# An antibody Fv against a Halorussus transcriptional regulator

The surface this antibody covers is largely helical, with exposed tyrosines set among acidic and small polar residues and a strand along one edge. It belongs to a transcriptional regulator from Halorussus, possibly a single domain of that protein.

Target sequence: MVNLDPHPSNRDEQPSEEDFASAVEYLDTATTTVAERVGCGYDSAYYYLNKLEEDGVVRSEKIGNSLVWHAD

Starting Fv: VH: QVQLQQSGAELMKPGASVKISCKATGYTFDVASFEWVKQRPGHGLEWIGEIILEDGKTNYNEKFKGKATFTADTSSNTAYMQLSSLTSEDSAVYYCARLDLPGDTARYYWGQGTSVTVSS VL: DIKMTQSPSSMYASLGERVTITCKASQDVYDDLSWFQQKPGKSPKTLIYRADNLDDGVPSRFSGSGSGQDYSLTISSLEYEDMGIYYCLQSFSYPKTFGSGTKLEIK

Computed backbone of the complex, before any changes:
């Protein structure tokens, strides 16, 4: 499990998993957008989003050539 | 298995530009990036940046912004790096690598390297 | 930028010995750390991805460990073919950064 620093505006959020979950908007959020919002690399964002999907926290859909993520 | 083939060695003059190609063949995954790395004697390996294949987004090391420009042609599975305004500091071996992300893995595949020599 | 402090910069070891190479990151890299081997005149070869996962075709004498800021590559029983330069790479934070390398020589 990844433990990222708290978000600047909200110190009480869960560590890295909650940061990735919070970066997913209600509607379509691209992996690169999640990476930008978390402040990490693309490969890390993709890895942790997959772990969150295994846990049922988010789900993915392929739109065109890109994966997009949805909050569950 | 993925294999990467880079374009051949280049002998260049200061001030010129060079474009290095990196073609991936074999089975590849859709979730991937091409990564570019510089190696000079005494400087080790240095990450130049990447191009992300699903949306074409690029991420550059600040040291190389304005020096390196990445493009990709997904139909031919080929990435390109252009180096501009060449100086002797740009003489190096340049590697491309493809980072494939199948499931929870992160697999790097490396090209053979392209030697760029800048001489007056 | 995350600085990767790799130790030692060079070392000599005997065939069959256990070898450990370390990388210390200036910040947590959340296990997004790879190890590569490079032999003279050759491109890097991937050994380990995500701190402790052995890449396909890499001999089982190689292993990775660590978390947070502190990571290690271990060769359980050194073989002649293991000579070369070893690099770590953190990929969690942009720019991705390599360690300075460890040259491994067999005496």
């Amino acid at each position: 499990m990844v433990n990222l620093d708290p978000h600047p505006s909200n110190r009480d959020e869960q560590p890295s998993e909650e940061d990735f979950a919070s970066a997913v908007e209600y509607l379509d959020t691209a992996t690169t957008t999640v990476a930008e919002r978390v402040g990490c690399g693309y490969d890390s964002a993709y890895y942790y989003l997959n772990k969150l999907e295994e846990d049922g926290v988010v789900r993915s859909e392929k739109i065109g050539n890109s994966l997009v993520w949805h909050a569950d | 298995q993925v294999q990467l083939q880079q374009s051949g060695a280049e002998l260049m003059k200061p001030g010129a530009s060079v474009k290095i190609s990196c073609k991936a063949t074999g089975y590849t995954f859709d979730v991937a990036s091409f990564e570019w790395v510089k190696q000079r004697p005494g400087h080790g390996l240095e990450w130049i940046g990447e191009i992300i294949l699903e949306d074409g987004k690029t991420n550059y090391n600040e040291k190389f912004k304005g020096k390196a420009t990445f493009t990709a042609d997904t139909s031919s599975n080929t990435a390109y790096m252009q180096l501009s305004s060449l100086t002797s500091e740009d003489s190096a071996v340049y590697y491309c690598a493809r980072l494939d992300l199948p499931g929870d893995t992160a697999r790097y595949y490396w090209g053979q390297g392209t030697s760029v020599t800048v001489s007056s | 930028d995350i600085k990767m402090t790799q130790s030692p910069s060079s070392m000599y070891a005997s065939l069959g010995e256990r070898v450990t190479i370390t990388c210390k990151a200036s910040q947590d890299v959340y296990d997004d750390l790879s190890w590569f081997q490079q032999k003279p005149g050759k491109s890097p070869k991937t050994l380990i991805y995500r701190a402790d996962n052995l890449d396909d075709g890499v001999p089982s004498r190689f292993s990775g460990s660590g978390s947070g800021q502190d990571y290690s590559l271990t060769i359980s029983s050194l073989e002649y073919e293991d000579m070369g330069i070893y690099y770590c790479l953190q990929s969690f934070s942009y720019p991705k950064t390599f360690g300075s390398g460890t040259k491994l020589e067999i005496k």

All structures and binding outcomes here are computed predictions, not measurements. H: and L: mark the binder's heavy and light chains, each numbered sequentially, and target residues have no prefix. Each candidate modifies the running best, and its substitutions carry forward only if it takes over that role.

## H:L101I + L:D32H + L:S91Y

H:L101 in CDR-H3 rests against Y42, D43 and Y46. L:D32 in CDR-L1 hydrogen-bonds to S44 beside the like-charged D43, which L:S91 in CDR-L3 only grazes.

The combination is predicted to be unfavorable for binding. The histidine reaches Y47 and Y48 and the tyrosine meets D43, but the salt bridge from H:K57 to E36 disappears. H:E35 and H:E50 now lie near D43, so repulsion may contribute.

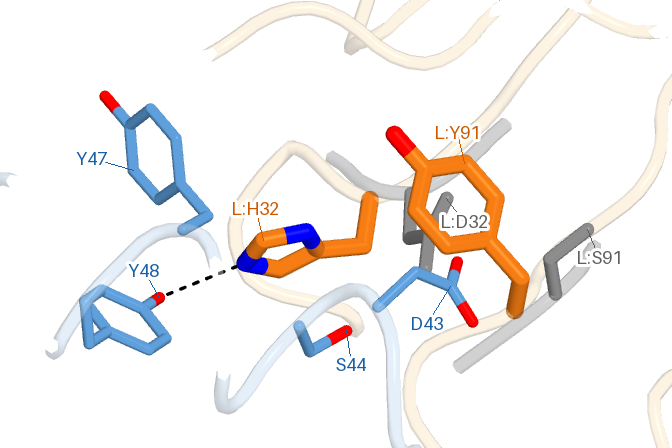
L:D32H and L:S91Y beside D43, S44, Y47 and Y48, with old side chains gray, new ones orange and target residues blue. Only one of the repeated predictions is pictured each time, with dashes for its possible hydrogen bonds; the description keeps to bonds found in a majority of the models.

## H:I52W + H:E54T + L:Y30H

In CDR-H2, H:I52 contacts T32 and Y42, while H:E54 hydrogen-bonds to Y42 and S66. The backbone of L:Y30 in CDR-L1 bonds to Y48.

With these substitutions, predicted binding gets worse. No reliable pose emerges, so contacts cannot explain why.

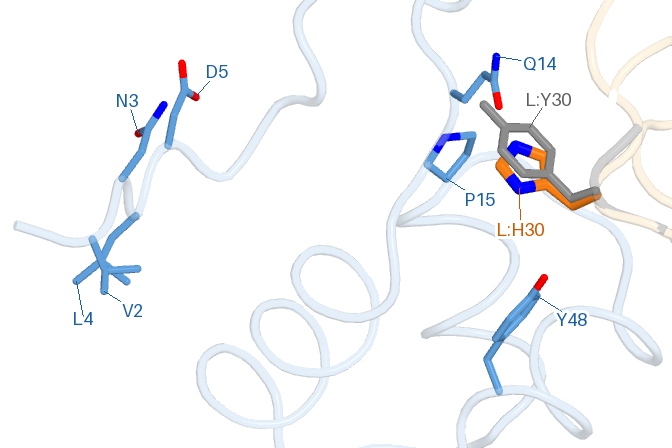
L:Y30H with Q14, P15 and Y48.

## H:I52L + H:G103P + L:F92L

H:I52 lies against Y42, and the backbone of H:G103 in CDR-H3 bonds to N50. L:F92 in CDR-L3 covers C40 and S44 and bonds backbone to backbone with G41.

This variant is modelled as a badly compromised binder, with no dependable pose. Proline restricts the backbone and lacks an amide hydrogen, making it a plausible but unproven culprit.

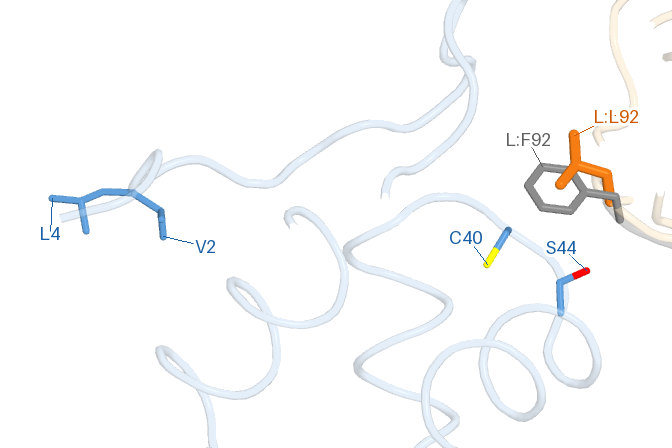
L:F92L near C40 and S44.

## H:E54N + L:Y30K + L:F92Y

The original residues hydrogen-bond to Y42 and S66, to Y48, and to G41, respectively.

After these substitutions, the binder is expected to bind much more loosely. Its placement is uncertain, though the shorter asparagine might miss Y42.

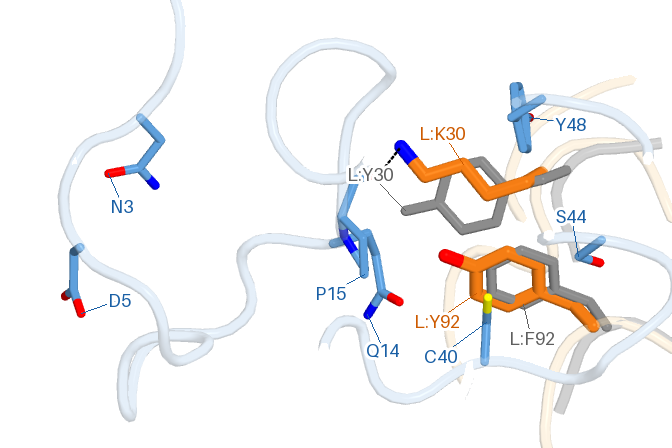
L:F92Y and L:Y30K among Q14, C40, S44 and Y48.

## H:E54T + H:G103S + L:Y30F + L:F92R

The same three bonding positions change, together with H:G103, the partner of N50.

According to the prediction, this variant binds far worse than the running best. Again there is no trustworthy pose. Every candidate replacing H:E54 has lost ground, although never with that substitution alone.

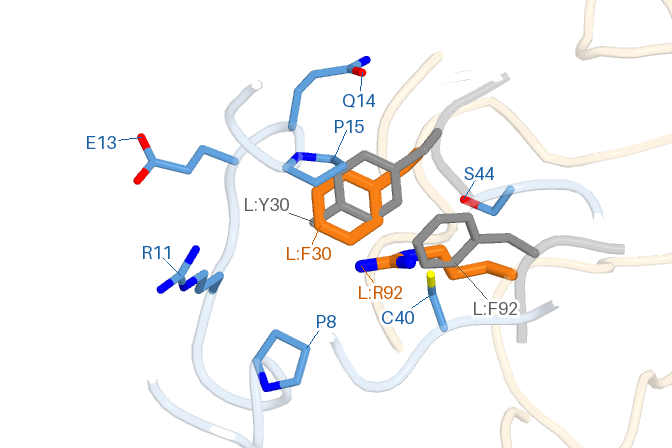
L:F92R and L:Y30F near Q14, P15, C40 and S44.

## H:S33T + H:P102D + L:Y30G

H:S33 in CDR-H1 and H:P102 in CDR-H3 make no lasting target contact. L:Y30 holds Y48 through its backbone.

Compared with the running best, this set produces tighter predicted binding, and all three substitutions carry forward. H:T33 contacts Y42, H:D102 brushes Y46, and L:G30 keeps the Y48 bond, suggesting the ring is dispensable. H:G103 switches from N50 to Y46, and L:S91 gains a hydrogen bond to D43. Threonine's extra methyl may help, but no single substitution can take the credit.

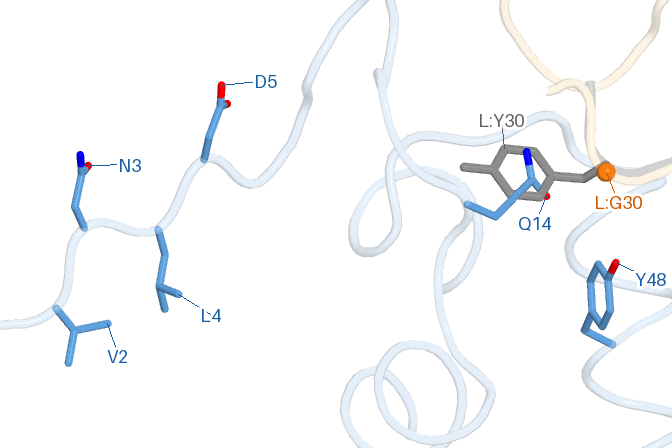
L:Y30G beside Q14 and Y48.

## H:I52L + H:G103S + L:D28Y + L:S93A

H:I52 contacts T32 and Y42, and H:G103 bonds to Y46. L:D28 in CDR-L1 touches and bonds to Q14, while L:S93 in CDR-L3 skims S9.

The set is predicted to be strongly unfavorable for binding. No convincing pose results, but losing the flexible H:G103 is a recurring suspect.

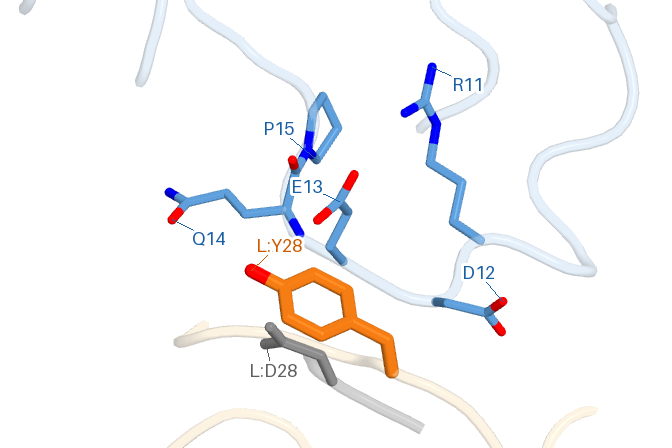
L:D28Y beside the target loop from R11 to P15.

## H:I52L + L:D32V + L:F92Q + L:K96Y

H:I52 contacts T32 and Y42, and L:D32 bonds to S44. L:F92 lies against Q14, P15 and C40, while L:K96 in CDR-L3 forms a salt bridge with D43.

Here predicted binding gets better, and this candidate becomes the running best. H:L52 keeps Y42, so leucine is tolerated despite its earlier showings. L:V32 nestles against D43, S44 and Y47. L:Q92 hydrogen-bonds to Q14 and S44 and retains G41, while L:Y96 bonds to the backbone of Y42 and D43.

Removing an acid near D43 and adding these bonds probably outweighs losing the lysine's salt bridge and CDR-H2 bonds to T32 and S66.

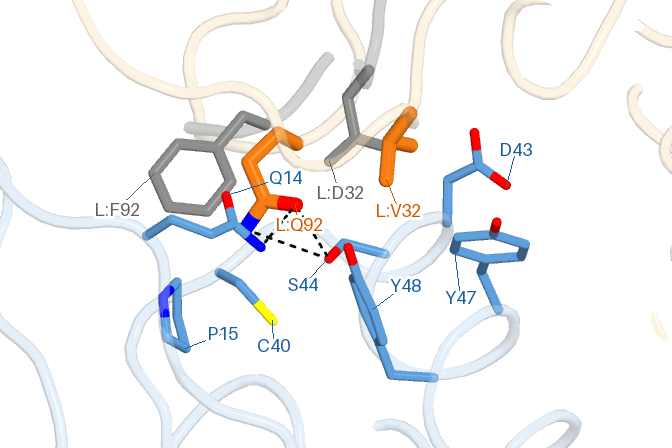
L:F92Q and L:D32V with Q14, D43, S44 and Y47.

## H:D30L + L:R50I + L:S91K + L:S93Q

H:D30 in CDR-H1 pairs with K62, and L:R50 in CDR-L2 pairs with D43 while touching Y47. L:S91 bonds to D43, and L:S93 grazes G41.

This variant is modelled as a compromised binder. L:K91 forms a salt bridge with D43, but both original bridges vanish and L:Q93 adds only glancing contacts. The exchange apparently costs more than it returns.

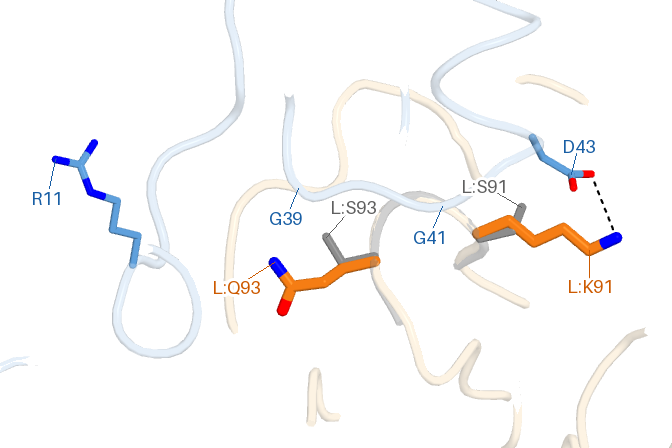
L:S91K and L:S93Q near R11, G39, G41 and D43.

## H:L53W + L:D31L + L:S91D

H:L53 in CDR-H2 brushes N65, L:D31 in CDR-L1 brushes Y47, and L:S91 bonds to D43.

After these substitutions, the binder is predicted to bind more loosely. The tryptophan finds no steady partner, although L:L31 settles against Y47. L:D91 replaces a hydrogen bond with a like charge beside D43, the likeliest cost.

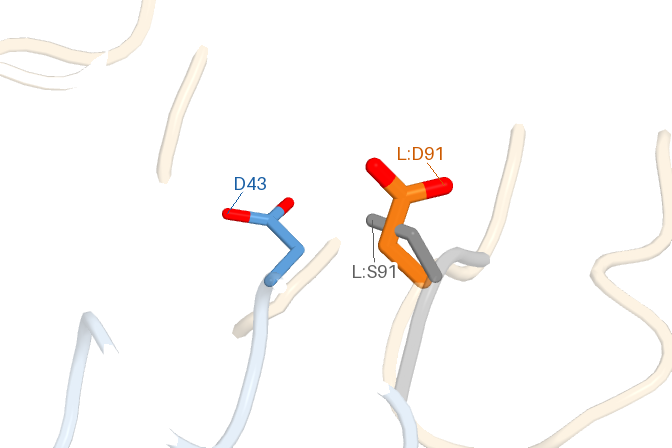
L:S91D next to D43.

## H:D30I + H:L101P + H:D104E + L:G30S

H:D30 pairs with K62, and H:L101 touches Y42 and Y46. H:D104 in CDR-H3 bonds to N50 near the acidic E54, while L:G30 bonds to Q14 and Y48.

According to the prediction, this variant binds far worse than the running best. H:I30 and H:E104 lose steady contact, H:P101 keeps only Y46, and L:S30 keeps only Y48. These scattered losses probably add up.

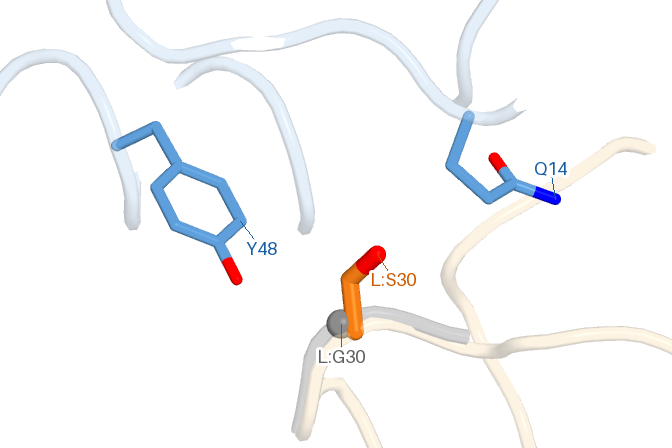
L:G30S with Q14 and Y48.

## H:G103R + L:S91E + L:Q92F

H:G103 bonds to Y46 and N50, L:S91 to D43, and L:Q92 to Q14, S44 and G41.

Against the running best, this set produces much looser predicted binding. The arginine reaches E53 and S60 but gives up the glycine's backbone bonds. L:E91 puts negative charge beside D43, and phenylalanine cannot make glutamine's side-chain bonds. Any of these could contribute.

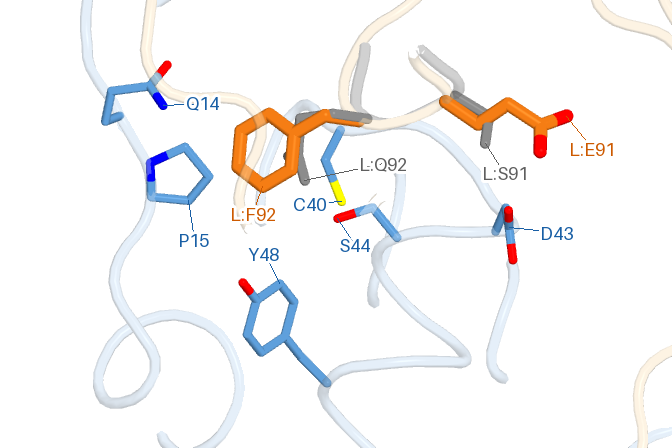
L:Q92F and L:S91E among Q14, P15, D43 and S44.

## L:D28S + L:G30D + L:S91K

L:D28 touches Q14, L:G30 bonds to Q14 and Y48, and L:S91 bonds to D43.

The combination is predicted to be strongly unfavorable for binding. With no credible pose, the cause remains open.

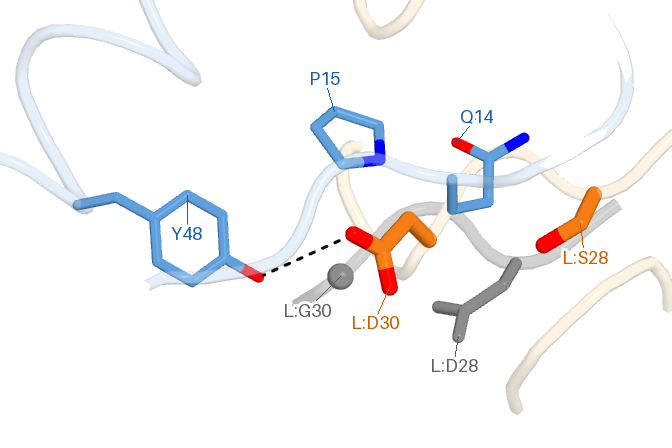
L:G30D and L:D28S near Q14, P15 and Y48.

## H:L53N + H:D102T + L:R50F + L:Y94V

H:L53 and H:D102 graze N65 and Y46, respectively, and L:R50 pairs with D43. L:Y94 in CDR-L3 covers C40 and G41 and bonds to the Y42 backbone.

With this set, predicted binding gets much worse. The heavy-chain replacements remain peripheral. L:F50 keeps Y47 but loses the salt bridge, and L:V94 hardly reaches G41, so the light-chain losses look responsible.

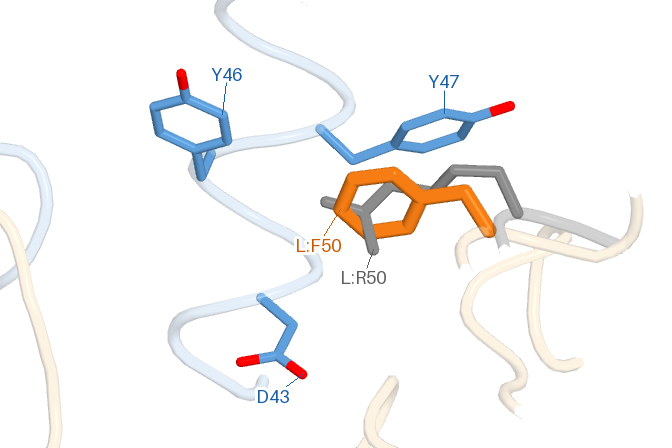
L:R50F beside D43, Y46 and Y47.

## H:D30N + H:L99W + L:S91Y

H:D30 pairs with K62, while H:L99 in CDR-H3 and L:S91 both sit against D43.

This variant is modelled as a badly compromised binder, without a reliable pose. Two large rings may crowd D43, but that is conjecture.

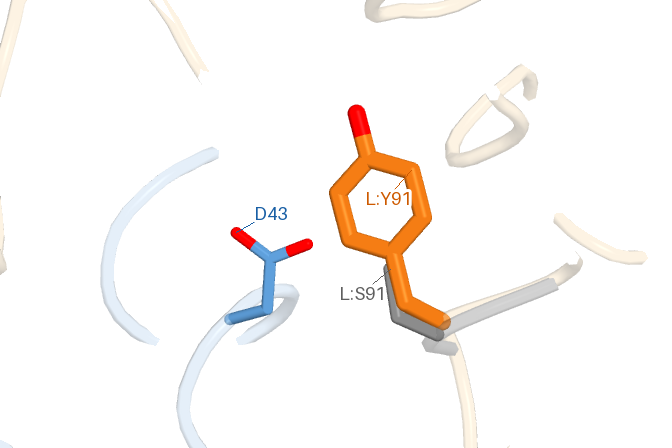
L:S91Y beside D43, with the variant laid onto the earlier design's pose.

## What this target wants from a binder

The best design carries H:S33T + H:I52L + H:P102D + L:Y30G + L:D32V + L:F92Q + L:K96Y. It is predicted to bind far better than the starting Fv, with moderate confidence in the modelled interface.

Final Fv: VH: QVQLQQSGAELMKPGASVKISCKATGYTFDVATFEWVKQRPGHGLEWIGEILLEDGKTNYNEKFKGKATFTADTSSNTAYMQLSSLTSEDSAVYYCARLDLDGDTARYYWGQGTSVTVSS VL: DIKMTQSPSSMYASLGERVTITCKASQDVGDVLSWFQQKPGKSPKTLIYRADNLDDGVPSRFSGSGSGQDYSLTISSLEYEDMGIYYCLQSQSYPYTFGSGTKLEIK

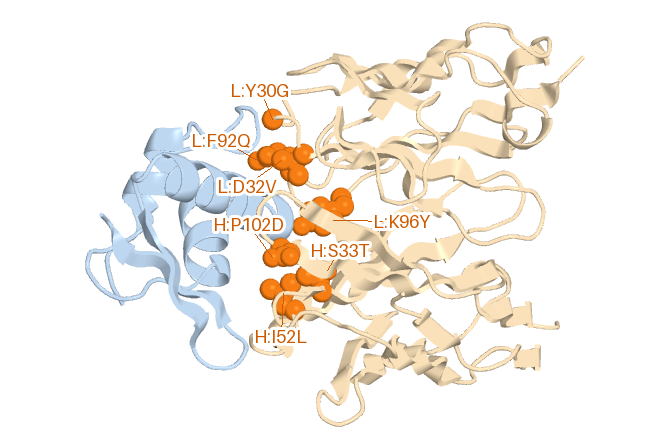
The final complex, with the target pale blue, the binder pale orange and side chains that differ from the start as orange spheres.

Because substitutions always come in groups, preferences at single positions are inferences. Around D43, the predictions favor a small hydrogen-bonding side chain at L:S91, a positive charge at L:R50, and nonpolar contact from L:V32 and H:L99. The nearby backbone suits the tyrosine hydroxyls of L:Y94 and L:Y96, while the amide of L:Q92 links Q14 and S44.

Against Y42 and Y46, they favor modest aliphatic surfaces from H:V31, H:T33, H:L52 and H:L101, with H:E54 bonding to Y42. Glycine suits H:G103 and L:G30, where the backbone makes the contacts. At the edges, H:D30 and H:K57 complement the charges of K62 and E36.

The predictions argue against acidic or large side chains at L:S91, replacing H:G103 or H:E54, and trading the charges of H:D30 or L:R50 for hydrophobic bulk.